Tuning an antibody against molybdopterin-guanine dinucleotide biosynthesis protein B

The surface this antibody covers is made of a loop near the target's N-terminus, the helix after it, and a charged stretch much farther along the chain. The target is molybdopterin-guanine dinucleotide biosynthesis protein B from Methanomicrobia. Every structure and every shift in binding described here is computed, and none has been checked by experiment.

Target sequence: MKVISIIGEKKSGKTALIQYLIAYLKEYGKVGCIKHAHELDLDAPIAKDTDRFFNAGAEVVIGASEEKTVKICGGKNLKELIEEIAASGVDFVLVEGFKSSNLPKIALNDFSDEEVSNIVKRIDFRGKMSEEMITEIVQIIRSLEDYQTFLSL

Starting antibody variable domains: VH: QVQLRESGPGLVKPSQTLSLTCTVSGDSVTNKDYDWNWIRQRPGRGLEWIGYISYSRDKNYNPSLRSRIAISLETAKNQLSLRLSSVSAADTAIYYCARENTDYEDDLYYFPLDFWGQGTLVTVSS VL: DIQMTQSPSSLSASVGDRVTITCRASHNISDHLNWYQQKPGKAPKLLIYAASKLHSGVPSRFSGSGSRTDFTLTISSLQPEDFAAYYCQQGFLEPWTFGQGTRLEIK

Predicted structure:
Amino acid sequence: MKVISIIGEKKSGKTALIQYLIAYLKEYGKVGCIKHAHELDLDAPIAKDTDRFFNAGAEVVIGASEEKTVKICGGKNLKELIEEIAASGVDFVLVEGFKSSNLPKIALNDFSDEEVSNIVKRIDFRGKMSEEMITEIVQIIRSLEDYQTFLSL
Amino acid sequence: QVQLRESGPGLVKPSQTLSLTCTVSGDSVTNKDYDWNWIRQRPGRGLEWIGYISYSRDKNYNPSLRSRIAISLETAKNQLSLRLSSVSAADTAIYYCARENTDYEDDLYYFPLDFWGQGTLVTVSS
Amino acid sequence: DIQMTQSPSSLSASVGDRVTITCRASHNISDHLNWYQQKPGKAPKLLIYAASKLHSGVPSRFSGSGSRTDFTLTISSLQPEDFAAYYCQQGFLEPWTFGQGTRLEIK
């Protein structure tokens, strides 16, 4: 399983890059995603009711439709999140944020410094993607060492 | 209100270089929120993207035309230009310049061409 | 390159009719689809971006829907000024590519 973090300034295009990577990595395996957010804002009607159940004290809440499932449970650290998503049998995990982790990282534009380590690629990204650019990034991700849950982070 | 206006020769001979200018008013070609594009419409072929140039002179071209294209900015005149070398009858088209909105919503980019020039017909004929 | 295929290539309809035009992408482009109207002898004008968002000044009778590969432009009540060609364009992956166009004729 390959795990990589996408880091950059707020509104630098991290989500846009992850969308491109999902679209292209799907040809090589199953893709999972982890996003770091200070709080979750769930606007869909099913998410509002499941959030009410959670706030009332339910430890795990599952909302399900024919096409999608949402699960709400207590917060987890990055290692726990990666272990949970690995249990789904994904081949790639794209992490938006967690800049202070030891994960390999793609850094957008001039984002750098301080607590950031293990930048494997820096890209100048204005939201536009070409076949050449996405193919190169995909090869970098596929060439990563497999994630080792007890040896990293 | 932004306005774009193409200008250049209407007739070009085969093997020569087509040169067009787009004059922008109501906005600046150095505005970070926009990329400046050339698009053409060949008879019976619909719309074809040629390429763009950004405020910082980043550029990309349609691979089908890349070896023959040069797009540049003239910031003092608030203009962009297109040069297309080694033209043939297949390059006969209406040529448009267009403003591309590169600003984003919810950390996503859609790149619409939100304002177009009126277009200029270029005929390539011996 | 991402190929964009429009259907139909032409259609005729009466004033007041509901009209739908479809656009299919060869690859998943999420919601990165833009729609343009081109009246005879005029430049294209942006109608819709992000598959469903109306550009400023566009009448509310125009709407867009779809995601991934299949997209629809709808005119809820056709007006005489809607006689035009319509083009979809993907803004997901360079080079930007357009559908071949749909000519809408008013009966």

Antibody residues carry H: for the heavy chain or L: for the light chain and are numbered sequentially along each. Target residues have no prefix.

Trial 1 puts serine in place of H:Asp58, which grazes Arg126, and alanine in place of H:Pro112, which has no stable contact. The variant ranks worse than the start. Its pose is too uncertain for contacts to explain why.

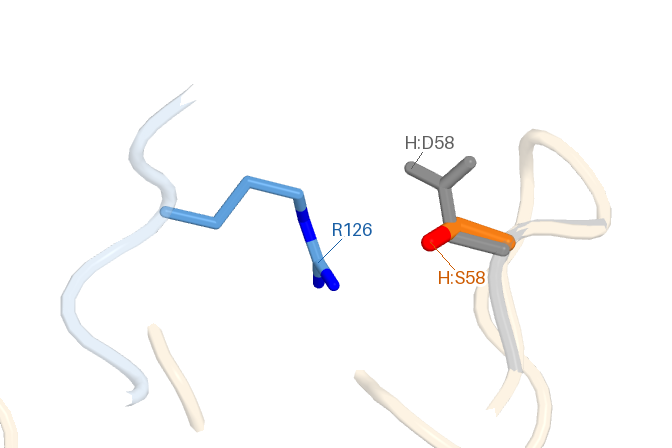
Serine in place of H:Asp58 near Arg126, overlaid on the earlier pose, with the old side chain gray, the new one orange and the target blue. Each close-up shows one of several predicted models, with close polar atoms joined by dashes; some don't hold up in repeat predictions, and the text doesn't count them.

Trial 2 tries glutamate in place of H:Asp35 and threonine in place of H:Glu100. Both original acids form salt bridges with Lys128, and H:Asp35 also pairs with Arg126. The result is a predicted loss. Glutamate keeps only the Lys128 bridge and threonine makes no lasting contact, which probably leaves this basic patch less well balanced.

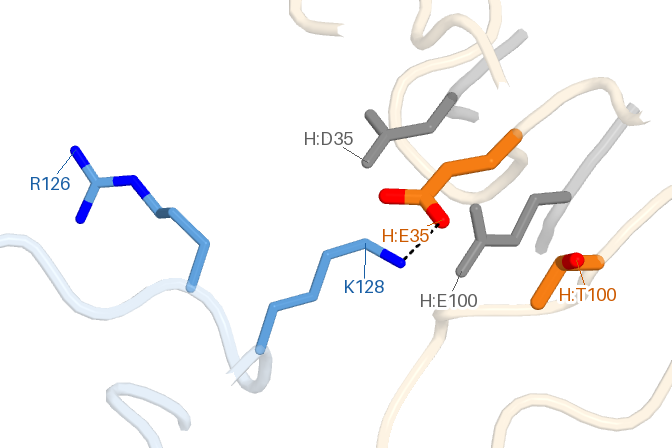
Glutamate at H:35 and threonine at H:100, with Arg126 and Lys128.

Trial 3 places serine instead of H:Asp107, which hydrogen-bonds to the backbone from Gly13 to Thr15, and asparagine in place of H:Tyr109, which lies against Gly13, Ala16, Arg126 and Gly127. The modelled interaction gets weaker. Serine only brushes Thr15 and Gln19, and asparagine loses hold. Removing a ring that spans two target segments may be the cost, though neither mutation is tested alone.

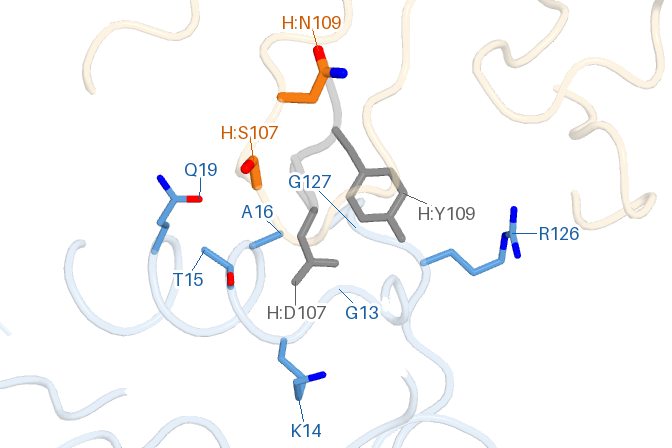
Serine at H:107 and asparagine at H:109, with Gly13 to Ala16, Arg126 and Gly127.

Trial 4 introduces tyrosine in place of L:Ser30, which just reaches Gln19, and isoleucine in place of L:Leu93, which rests on Met129 and Ser130. The pair is predicted to boost binding, and this variant replaces the start as the working design. Tyrosine covers Gln19 and Ala23 and hydrogen-bonds to the Gln19 backbone, while isoleucine meets Tyr20, Tyr24 and Met129. Fuller coverage of the helix is the likely benefit.

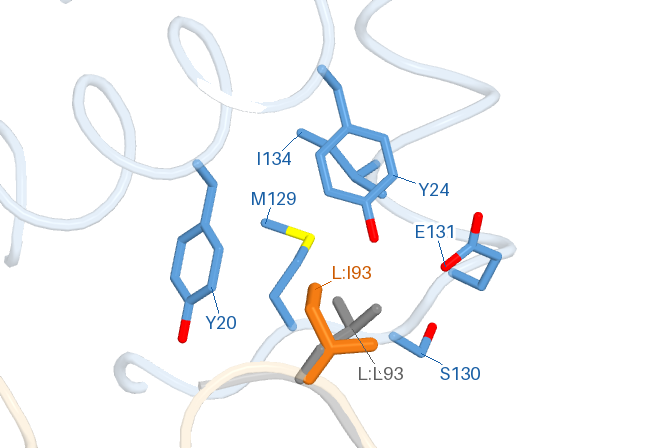
Isoleucine in place of L:Leu93, among Tyr20, Tyr24, Met129 and Ile134.

Trial 5 has glycine in place of H:Asp107, now hydrogen-bonded only to Thr15, and tryptophan in place of H:Phe111, which sits on Gly127 and Lys128. It ranks better, and both mutations are kept. Glycine skims the surface, while tryptophan lies along Arg126 and Lys128 and bonds to the Arg126 backbone. Its ring offers a hydrogen-bond donor that phenylalanine lacks, which may contribute.

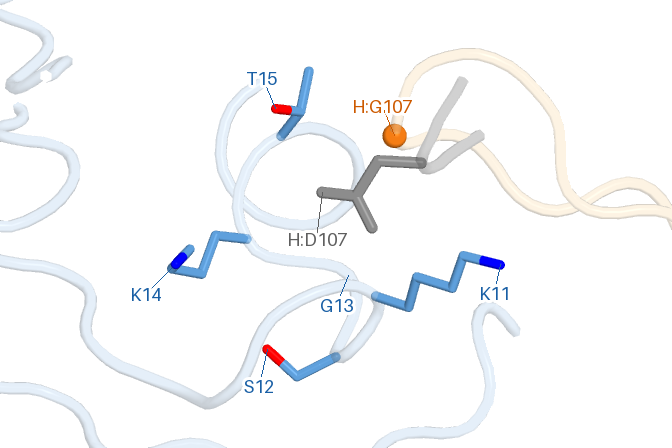
Glycine in place of H:Asp107, beside Lys11 to Thr15.

Trial 6 uses tyrosine in place of both H:Pro112, which stays off the target, and L:Trp96, which leans on Lys128. A predicted gain brings both into the working design. H:Tyr112 has no stable contact and L:Tyr96 hardly reaches Lys128, so the effect may be indirect. Neighbouring H:Trp111 settles against Gly127 and moves its hydrogen bond there.

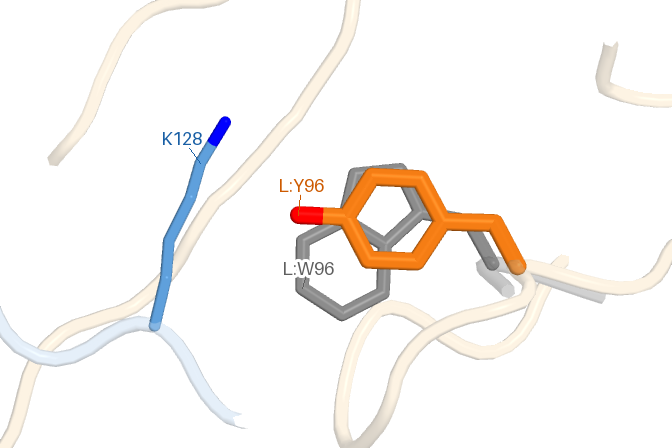
Tyrosine in place of L:Trp96, with Lys128.

Trial 7 combines serine in place of H:Asn60, which brushes Ser130, with aspartate in place of L:Ile93, now nestled among Tyr24, Met129, Ser130, Glu131 and Ile134. The variant is predicted to bind far more weakly and is dropped. Serine has no lasting contact, and aspartate offers only a hydrogen bond to Tyr24. A charge probably suits this largely nonpolar site poorly, especially beside Glu131.

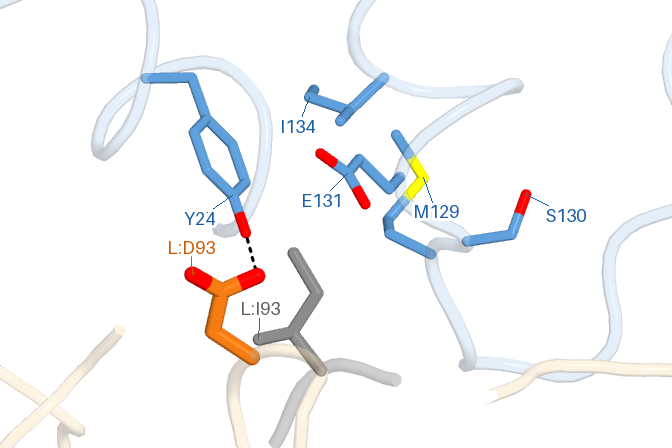
Aspartate in place of L:Ile93, with Tyr24, Met129, Glu131 and Ile134.

Trial 8 tests phenylalanine in place of H:Leu113 and glutamate in place of L:Asp31, two positions without steady target contacts. Predicted binding is essentially unchanged, and the working design stands. The new residues do not engage the target either, which likely explains the tie.

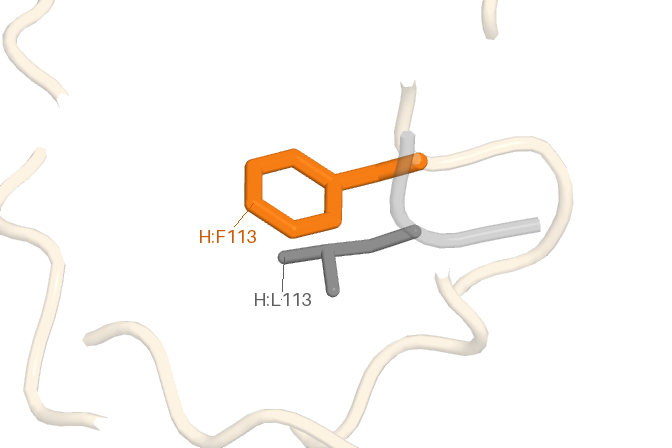
Phenylalanine in place of H:Leu113, with no target residue near enough to draw.

Trial 9 puts threonine in place of L:Phe92, which rests against Tyr20 and bonds to it through its own backbone, and aspartate in place of L:Tyr96, at the edge of Lys128. The predicted loss is large. Threonine still touches Tyr20, but its backbone bonds to Met129 instead, and aspartate forms no salt bridge. Losing both rings may unsettle the wider interface, since H:Trp111 also leaves Gly127.

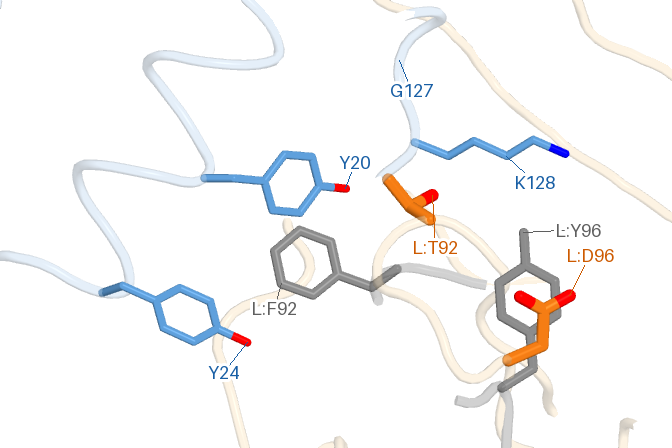
Threonine at L:92 and aspartate at L:96, with Tyr20, Tyr24, Gly127 and Lys128.

Trial 10 brings glycine in place of H:Asp35, the partner of Arg126 and Lys128, and glutamine in place of L:Tyr30, which covers Gln19 and Ala23. It ranks far worse. Glycine gives up the salt bridges, and glutamine retains only Gln19. L:Glu94 picks up a bridge to Lys128, apparently too little to compensate.

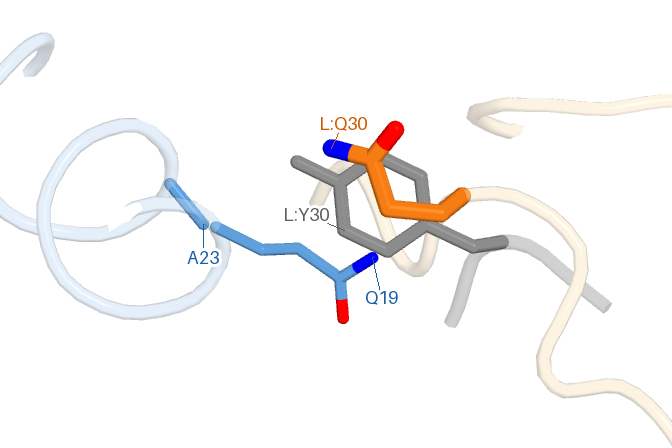
Glutamine in place of L:Tyr30, beside Gln19 and Ala23.

Trial 11 pairs leucine in place of L:Phe92, on Tyr20, with threonine in place of L:Ile93, between Tyr24, Met129 and Ile134. The modelled interaction gets much weaker. Leucine preserves the Tyr20 contacts, whereas threonine only skims its surroundings. That suggests the smaller, more polar side chain at L:93 is costly, without isolating it.

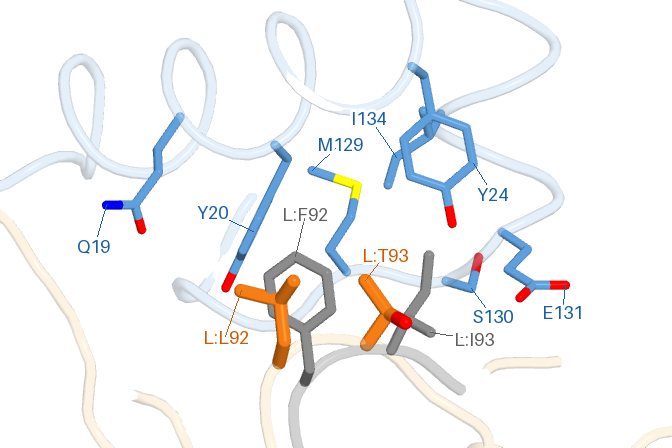
Leucine at L:92 and threonine at L:93, with Tyr20, Tyr24, Met129 and Ile134.

Trial 12 tries phenylalanine in place of H:Leu108, which contacts Ala16 and Gln19, and glutamate in place of H:Tyr109, which spans Ala16, Arg126 and Gly127 and bonds to the Lys11 backbone. This is predicted to diminish binding. Phenylalanine keeps leucine's partners, but glutamate touches only Gly127. As in trial 3, the missing tyrosine is a plausible cause.

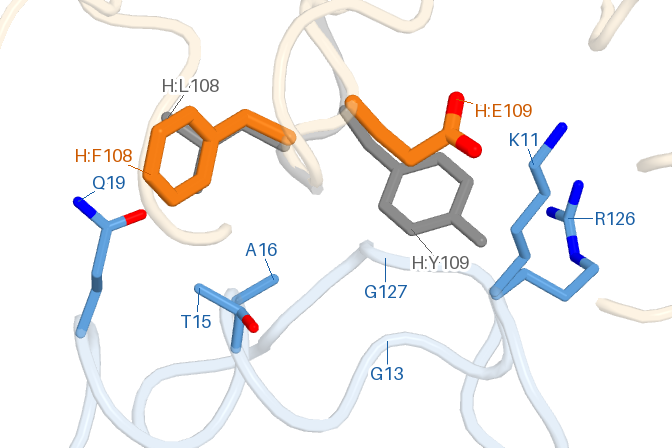
Phenylalanine at H:108 and glutamate at H:109, with Lys11, Ala16, Gln19, Arg126 and Gly127.

Trial 13 has glutamine in place of H:Tyr104, which lies against Lys11, and threonine in place of H:Gly107, whose backbone now bonds to that of Ala16. It ranks about level with the working design and is not adopted. Both new residues touch the target only lightly, so the lost contacts may matter little.

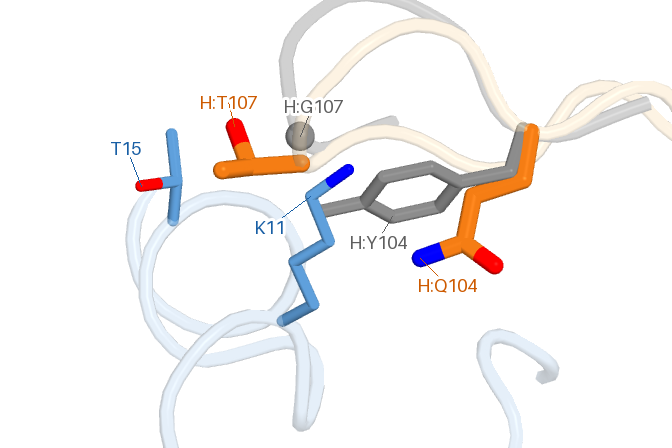
Glutamine at H:104 and threonine at H:107, with Lys11 and Thr15.

Trial 14 introduces histidine in place of H:Leu108, on Ala16 and Gln19, and methionine in place of L:Ile93, whose contacts run from Tyr24 to Ile134. The outcome is a predicted loss. Histidine hydrogen-bonds to Gln19 and trades Ala16 for Thr15, while methionine gains Tyr20 but loses Glu131 and Ile134. Either may fit less snugly than the branched residue it replaces.

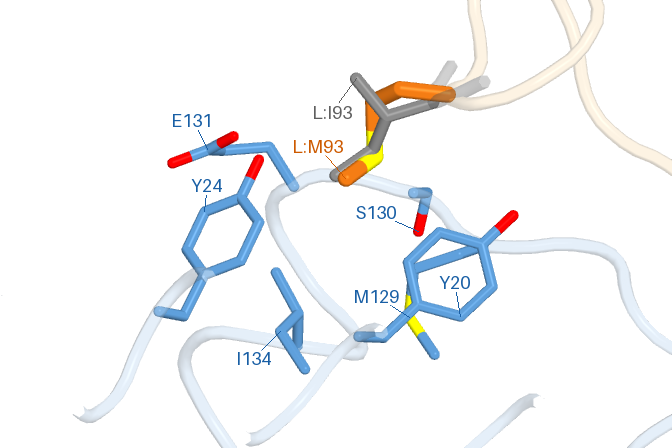
Methionine in place of L:Ile93, with Tyr20, Tyr24, Met129 and Ile134.

The best design is the one from trial 6, which ranks far better than the start, with moderate confidence in its predicted interface. It carries H:Gly107, H:Trp111, H:Tyr112, L:Tyr30, L:Ile93 and L:Tyr96.

Final sequence: VH: QVQLRESGPGLVKPSQTLSLTCTVSGDSVTNKDYDWNWIRQRPGRGLEWIGYISYSRDKNYNPSLRSRIAISLETAKNQLSLRLSSVSAADTAIYYCARENTDYEDGLYYWYLDFWGQGTLVTVSS VL: DIQMTQSPSSLSASVGDRVTITCRASHNIYDHLNWYQQKPGKAPKLLIYAASKLHSGVPSRFSGSGSRTDFTLTISSLQPEDFAAYYCQQGFIEPYTFGQGTRLEIK

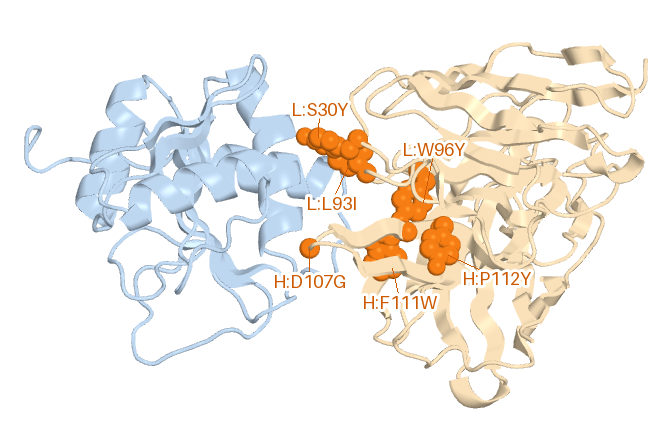
The final complex, with the target pale blue, the antibody pale orange and the changed side chains as orange spheres.

For this target, the predictions favor acids at H:35 and H:100 facing Arg126 and Lys128, with tyrosine at H:109 and tryptophan at H:111 against the same loop. On the light chain, they favor isoleucine at L:93 among Tyr24, Met129 and Ile134, tyrosine at L:30 over Gln19 and Ala23, and a bulky nonpolar residue at L:92 on Tyr20. Positions H:104, H:107, H:113 and L:31 look more tolerant.

Because the mutations come in pairs, each preference is an inference. The changes to avoid appear to be disturbing the salt bridges, trading interface rings at H:109, L:30 or L:92 for smaller polar groups, and putting a polar or charged side chain at L:93.